The target is a nucleotidyl transferase of the AbiEii/AbiGii toxin family, from Actinomycetes. Its binding site centers on a loop stretch carrying R24, Y26, D28, W29, P30, T32 and R33, with A21, K35, R65, R80, D84, T87 and Q88 on nearby helices. The site thus offers exposed rings and several positive charges.

Target sequence: MARTRTPRQALGEHFAEKLHALTRDYGDWPNTRVKDLVDLVLLIENGLAPDGELVDVCRHVFTVRATHALPEEIPDLPPRWDIDYPTQAQGLTNVPADLSSALGFVRDFWQRTIACDHGGRERH

The starting design is a 79-residue minibinder: NPDYKTIEEYTKGGVIYARLQLISNPDYYFEAQFPTSNPDEPIKITIFDKKGNKIKEIEAASYAEPEEIVKDVKKAISQ

Predicted starting complex, target first:
Amino acid sequence: MARTRTPRQALGEHFAEKLHALTRDYGDWPNTRVKDLVDLVLLIENGLAPDGELVDVCRHVFTVRATHALPEEIPDLPPRWDIDYPTQAQGLTNVPADLSSALGFVRDFWQRTIACDHGGRERH
Amino acid sequence: NPDYKTIEEYTKGGVIYARLQLISNPDYYFEAQFPTSNPDEPIKITIFDKKGNKIKEIEAASYAEPEEIVKDVKKAISQ
């Protein structure tokens, strides 16, 4: 019997990987992160729940990757993404057409998710 | 300090094409195709010398970090 993650855990892991990529400072590396925002929107639209289990999955992924801390707030994105994002979102149903709407959607989801964080189990 | 800089970047047909220079070894550059819409497809990388001759083609996982890709490019150059 193979050990596999549940479909819900796989969805959470995909979200965590995309969140990590979106929030890492890549410097001069090509602008591939714009699509990660689209992917985050799609993951949320596909029924990902904003809960403490998702926080635990995200915390694990960020710990393993070890490039930066799990953000309490998703940072502002490069201004030039206002131009790049609409191209990547074009033709996708239920994906906001503009960057600020997409970022706001994901930020709202993340704030609701963090609010479910049982860091109260580890507060202080 | 990353050991790369992007010389040229454009999008065509849902693929990001980039030309990157190694800062530590400017006698070579590489071109990469990033499959932004399909994470199961590999990043396709072609390495050139400064005269524009194709040296090697390699692939990287779509989720590969920049440092992993640069390491693979350097390894391919030294072989």

At the outset, binder residues Y4, L20, F34, P66 and I69 surround target W29. Binder T6 hydrogen bonds to target D28, and binder E65 and E67 form salt bridges with target R24. All structures here are modeled, so every effect on binding is a prediction rather than a measurement. Each mutant is built on the current lead and compared with it, and all mutations are in the binder.

## Mutant 1: T6N

T6N, applied to the starting design, yields a binder predicted to hold the target more tightly. Position 6 lies on the first strand. Asparagine does what threonine did there, resting against target D28 and hydrogen bonding to it through both backbone and side chain. Elsewhere, binder P66 gains contact with target R24, while binder I16 loses target T32. The unchanged local contacts do not explain the gain, which may reflect a small resettling of the interface. This mutant becomes the current lead.

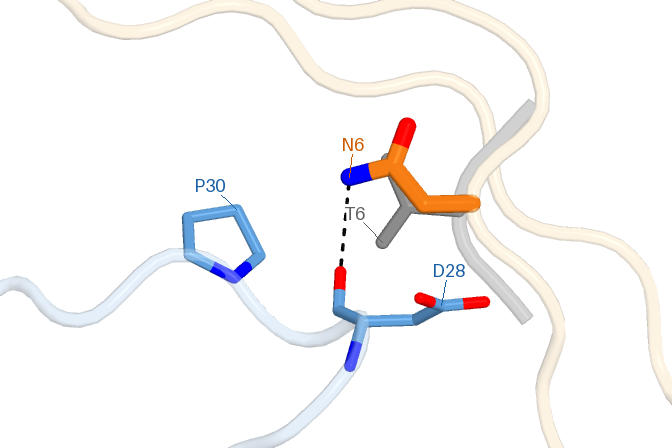
T6N near target D28 and P30, with the old binder laid onto the new pose; in the close-ups the old side chain is gray, the new one orange and target residues blue. Throughout, dashed lines are the polar contacts of just the one model drawn; the description keeps to bonds found in a majority of the models.

## Mutant 2: N6A and Y63D

Following N6A and Y63D, the modeled complex is more stable. Alanine gives up the side-chain hydrogen bond to target D28 but keeps the backbone one and stays against that residue. In a binder loop, Y63 had a backbone hydrogen bond to target R33, which D63 only grazes. Binder D40 gains a salt bridge with target K35, and binder Y4 loses contact with target D28.

Added negative charge may suit this arginine-rich surface, though neither mutation is tested alone. A polar side chain at position 6 appears dispensable. Both mutations are carried forward.

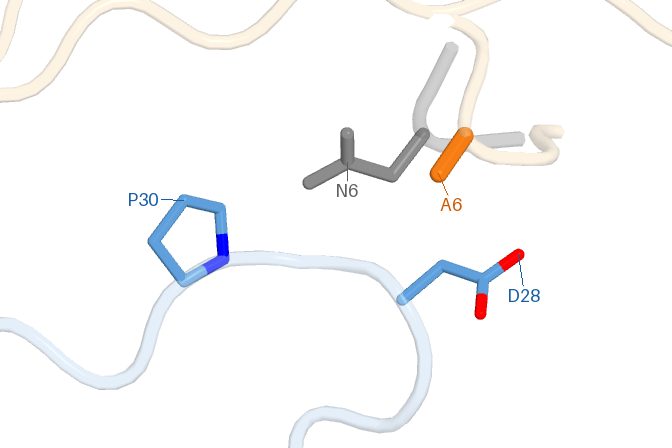
N6A beside target D28 and P30.

## Mutant 3: Y4L and E9S

The binder is altered by Y4L and E9S, and its predicted grip on the target loosens sharply. Both sit on the first strand. Leucine still meets target W29, but without the broad ring of tyrosine. E9 lay against target P30, whereas serine only brushes target R80, and binder I16 also loses P30. New contacts from binder A32 to target W29 and binder E65 to target R65 do not compensate. Thinner coverage of W29 and P30 is a plausible cause, and the current lead stays.

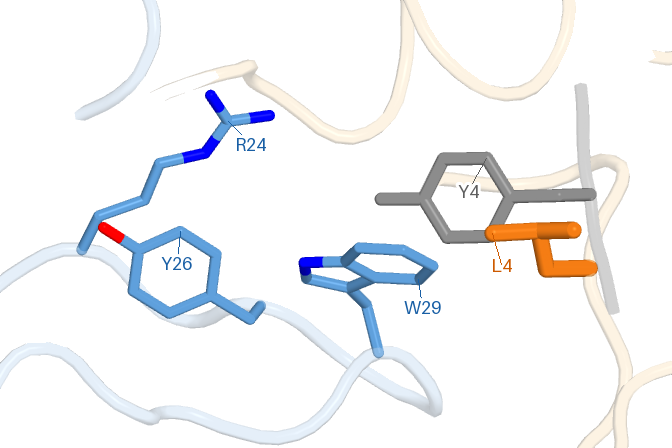
Y4L with target R24, Y26 and W29.

## Mutant 4: L20F, S37L and S62A

The model says L20F, S37L and S62A together strengthen the interface. On the second strand, phenylalanine takes over leucine's contact with target W29 and offers the indole a larger, aromatic surface. Loop residue S37 had no lasting contact with the target, but L37 reaches target T87. Position 62 stays off the interface, and binder A6 loses its backbone hydrogen bond to target D28.

Extra nonpolar contact at 20, 37 or both could account for the gain. All three mutations enter the current lead.

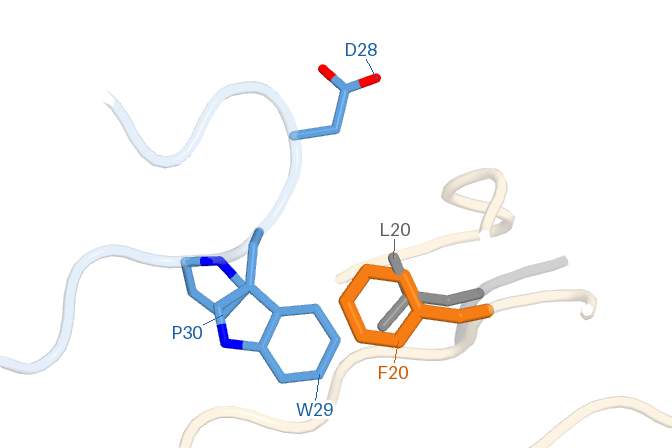
L20F with target D28, W29 and P30.

## Mutant 5: F34L, P39L and A64D

The variant with F34L, P39L and A64D shows a loss in predicted affinity. On the third strand, F34 spans target W29, P30 and T32, while leucine reaches only P30 and T32. In the loops, L39 keeps proline's contacts with target K35 and Q88, and D64, like alanine, only skims target R33. Binder A32 moves against W29, and the backbone hydrogen bond to Q88 passes from binder T36 to L37. The lost ring against W29 is the most visible suspect, though it is not isolated. None of the three is kept.

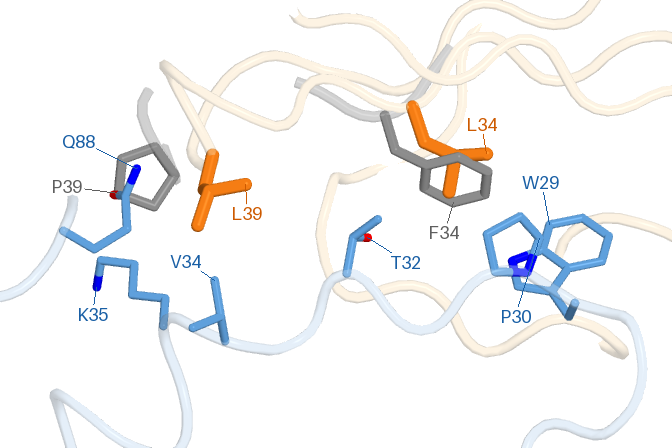
F34L and P39L with target W29, P30, T32, V34, K35 and Q88.

## Mutant 6: E9F and F34S

E9F and F34S, applied to the current lead, yield a far looser binder in prediction. The model cannot place this mutant reliably, so its new contacts are unknown. In the lead, E9 has only glancing contact with target D28 and P30, whereas F34 covers W29, P30 and T32. Serine would remove most of that nonpolar surface, and a ring at position 9 may fit poorly. The pair is dropped.

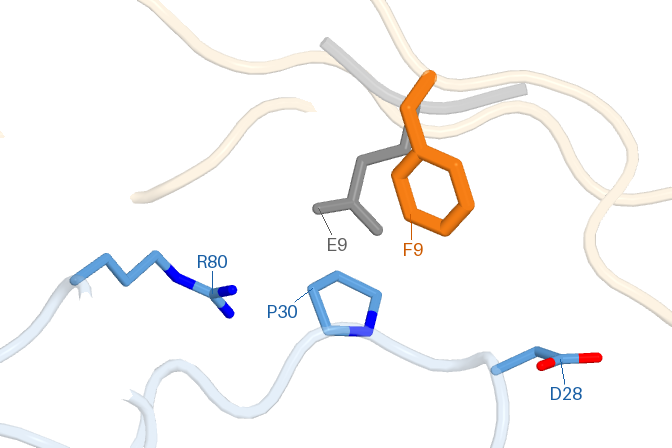
E9F near target D28, P30 and R80, with the variant laid onto the earlier design's pose.

## Mutant 7: F20L, P66T and E67W

Following F20L, P66T and E67W, the complex is expected to be much less stable. Again, no dependable binding arrangement emerges. In the lead, F20 meets target W29, while P66, at the start of the binder's helix, nestles against target R24, Y26 and W29. Its neighbor E67 pairs with R24. Earlier leads tolerated leucine at 20, so suspicion falls more on the helix, where the proline ring and the negative charge vanish together. The current lead is unchanged.

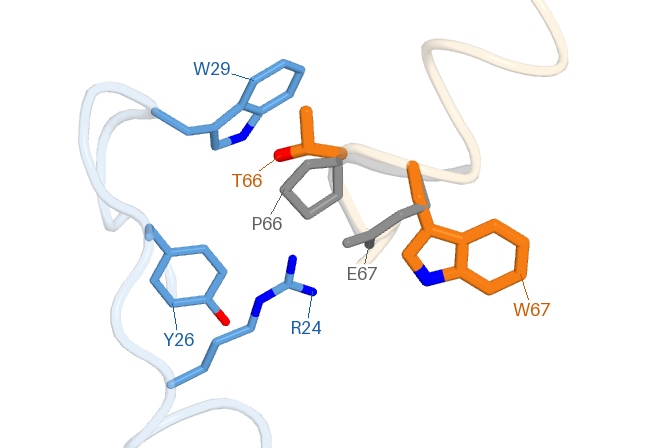
P66T and E67W near target R24, Y26 and W29, with the variant laid onto the earlier design's pose.

## Mutant 8: F34Q and E65D

With the binder altered by F34Q and E65D, its computed grip is greatly weakened. Glutamine touches and hydrogen bonds to target T32 but abandons W29 and P30. E65, in the loop before the helix, forms salt bridges with target R24 and R33. The shorter aspartate pairs with target R33 and R65 instead. The charge is preserved, so reach to R24 may matter, although the loss of the ring at 34 could also explain the result. Neither mutation is retained.

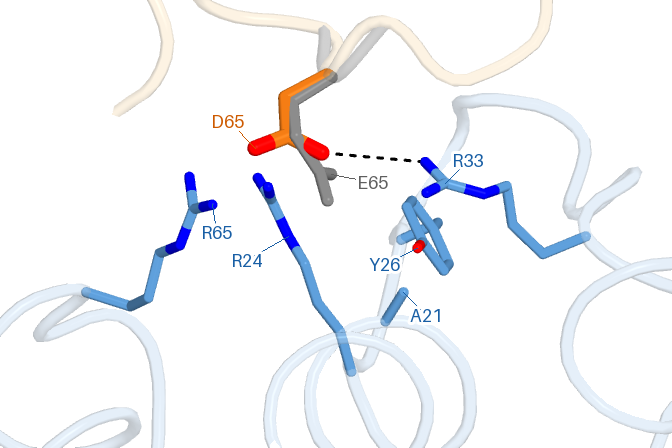
E65D among target A21, R24, Y26, R33 and R65.

## Mutant 9: F30V and E65M

According to the model, F30V and E65M weaken the interface severely. F30, on the third strand, lies against target W29, and the smaller valine makes no sustained contact with the target. Methionine settles against target A21 and R24 but cannot replace glutamate's salt bridges to R24 and R33. Aromatic contact and charge pairing are lost at once, so their shares are unknown. The current lead stands.

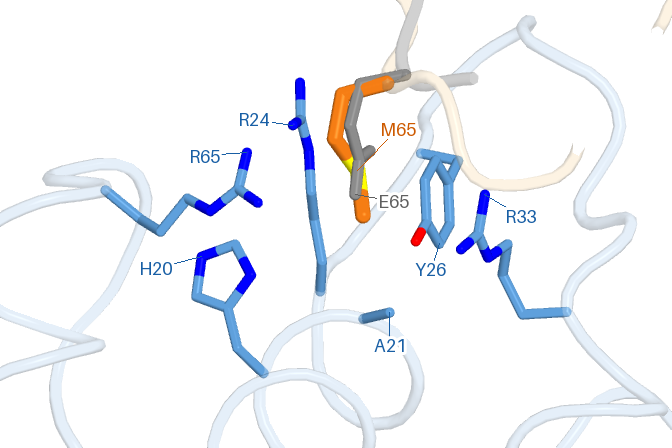
E65M with target H20, A21, R24, Y26, R33 and R65.

## Mutant 10: F34W, E68W and I69M

For the variant carrying F34W, E68W and I69M, predicted affinity falls steeply. Tryptophan at 34 keeps phenylalanine's contacts with target W29, P30 and T32. On the helix, M69 meets W29 as isoleucine did, and W68 gives up glutamate's faint contact with target R65. Binder E65 gains a hydrogen bond to target Y26. These contacts do not explain so large a drop; crowding or a poorer fit around W29 is possible. The mutant is set aside.

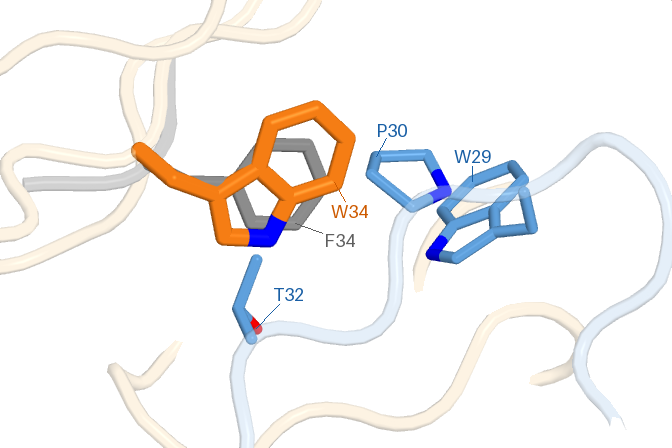
F34W against target W29, P30 and T32.

## Mutant 11: Y4I and F30W

Applying Y4I and F30W gives a binder predicted to be much looser. Both strand positions touch target W29 before and after, so the pattern of contacts offers no explanation. Shape may be the issue, since isoleucine lacks tyrosine's flat face and tryptophan needs more room than phenylalanine. As in mutant 3, an aliphatic residue at 4 accompanies a large loss without being tested alone. Neither mutation is carried forward.

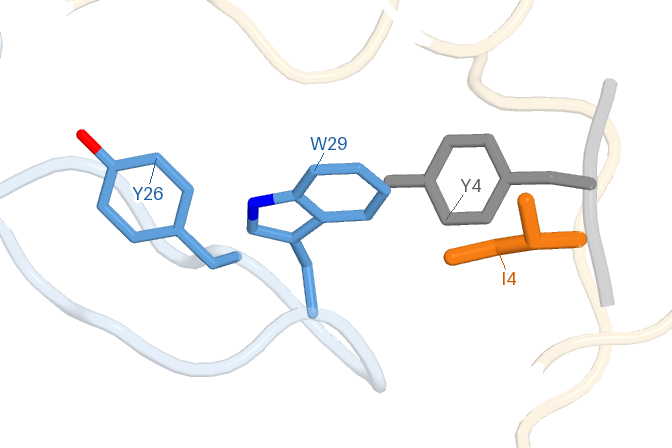
Y4I beside target Y26 and W29.

## Mutant 12: E67R

Following E67R alone, the modeled complex is far less stable. The model finds no trustworthy placement for the binder. Glutamate at this helix position forms a salt bridge with target R24, and arginine would replace that attraction with a like charge. This single mutation is the clearest evidence for keeping an acid at 67, and it suggests that E67W contributed to the loss in mutant 7. The current lead keeps E67.

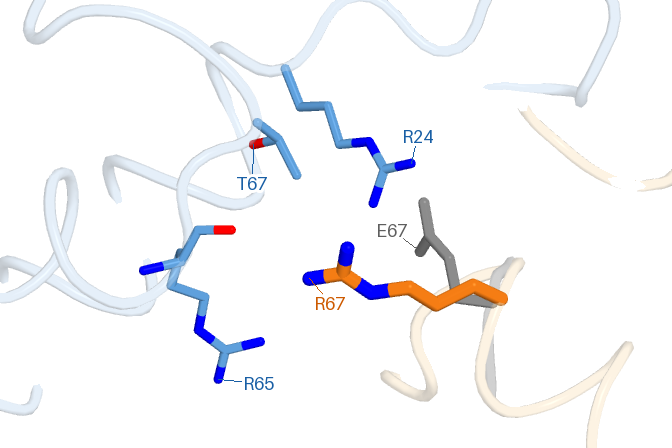
E67R near target R24, R65 and T67, with the variant laid onto the earlier design's pose.

## Mutant 13: F30W

The binder is altered by F30W only, and its expected grip slackens markedly. Tryptophan still contacts target W29, as phenylalanine did, so the likely problem is fitting a larger ring at the interface or within the binder. F30W is therefore enough to cause a large loss, and mutant 11 says little about Y4I. With valine losing contact in mutant 9, phenylalanine looks well sized here and stays.

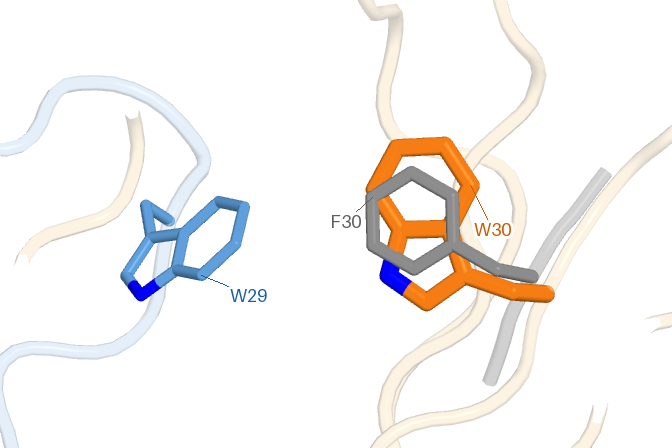
F30W against target W29.

## Mutant 14: E65G and E67R

The model indicates that E65G and E67R greatly weaken the interface. The salt bridges from these positions to target R24 and R33 disappear. G65 only brushes target R24, D25 and Y26, and R67 grazes D25.

The binder also shifts on the target. Its E9 pairs with target R80, and the backbones of its P39 and D63 hydrogen bond to target R33 and R24, respectively. Meanwhile, binder A6, F34 and T36 lose target D28, T32 and Q88, respectively. The two glutamates probably help fix the binder's orientation, and both remain in the current lead.

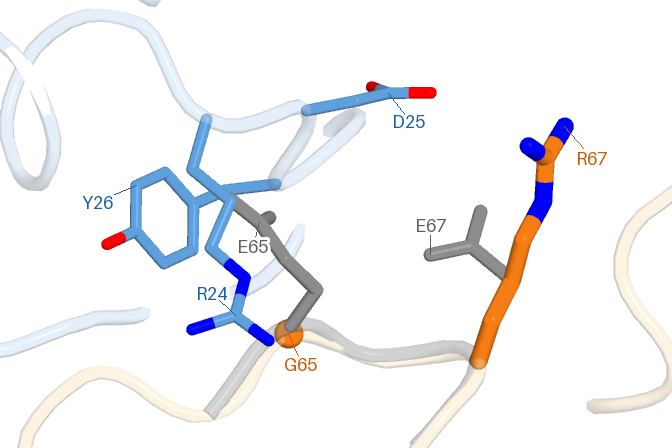
E65G and E67R near target R24, D25 and Y26, with the old binder laid onto the new pose.

## Mutant 15: L37T, D63K and E65L

The variant combining L37T, D63K and E65L shows a large predicted loss of affinity. All three lie in loops. T37 retains the contact with target T87, and K63 keeps the backbone hydrogen bond to target R33 that D63 makes in the current lead. L65, however, trades the salt bridges to R24 and R33 for fleeting contact with those arginines and target R65. Removing acids and adding a lysine probably suits this positive patch poorly. The mutations are discarded.

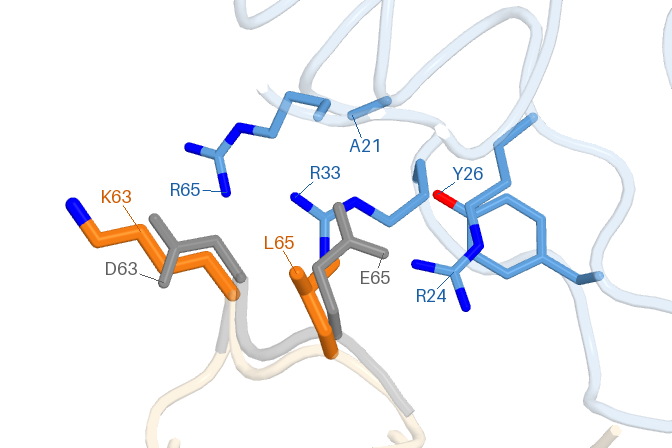
E65L and D63K with target A21, R24, Y26, R33 and R65.

## Mutant 16: F20L and F34L

F20L and F34L, applied together, yield a binder that is modeled as far looser. L20 still meets target W29 and also touches D28, and binder A6 regains its backbone hydrogen bond to D28. L34 keeps only target P30, losing W29 and T32. Leucine at 34 also missed W29 in mutant 5, and the larger drop here hints that removing both rings compounds the cost. The current lead is retained.

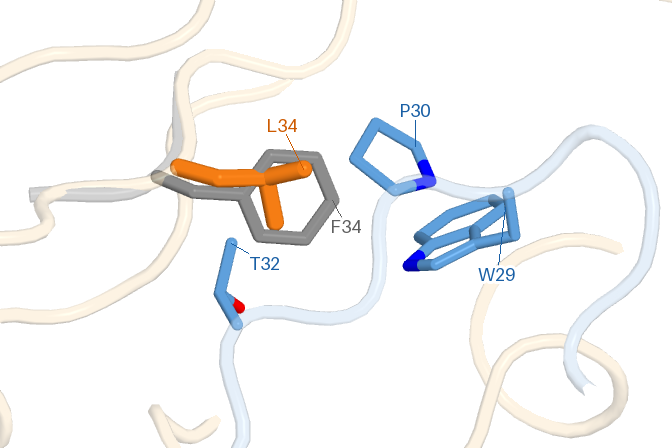
F34L with target W29, P30 and T32.

## What the target wants

The best design is mutant 4, which carries T6A, L20F, S37L, S62A and Y63D relative to the start. It is predicted to bind far better than the starting design, and its modeled interface is confident.

Final sequence: NPDYKAIEEYTKGGVIYARFQLISNPDYYFEAQFPTLNPDEPIKITIFDKKGNKIKEIEAAADAEPEEIVKDVKKAISQ

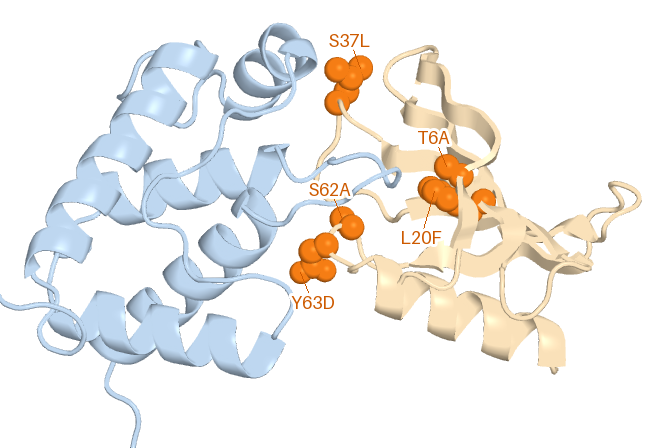
The whole final complex, with the target pale blue, the binder pale orange and side chains that differ from the start as orange spheres.

The predictions favor a close-fitting nonpolar cradle for target W29, built from binder Y4, F20, F30, F34, P66 and I69, with I16, A18 and F34 covering target P30. Phenylalanine is the preferred ring at 30 and apparently at 20 and 34. Tryptophan at 30 is unfavorable on its own, and every replacement of F34, smaller, polar or larger, accompanies a loss, though always alongside other mutations.

They also favor acids facing the target's arginines: E67 for R24, and E65 with the reach to span R24 and R33. At the edges, a small residue suffices at binder position 6. Binder L37 and P39 supply nonpolar contact with target T87, K35 and Q88, while the backbones of binder T36 and D63 hydrogen bond to target Q88 and R33. The changes the predictions argue against are shrinking or enlarging the rings around W29, shortening or neutralizing E65, and placing positive charge opposite R24.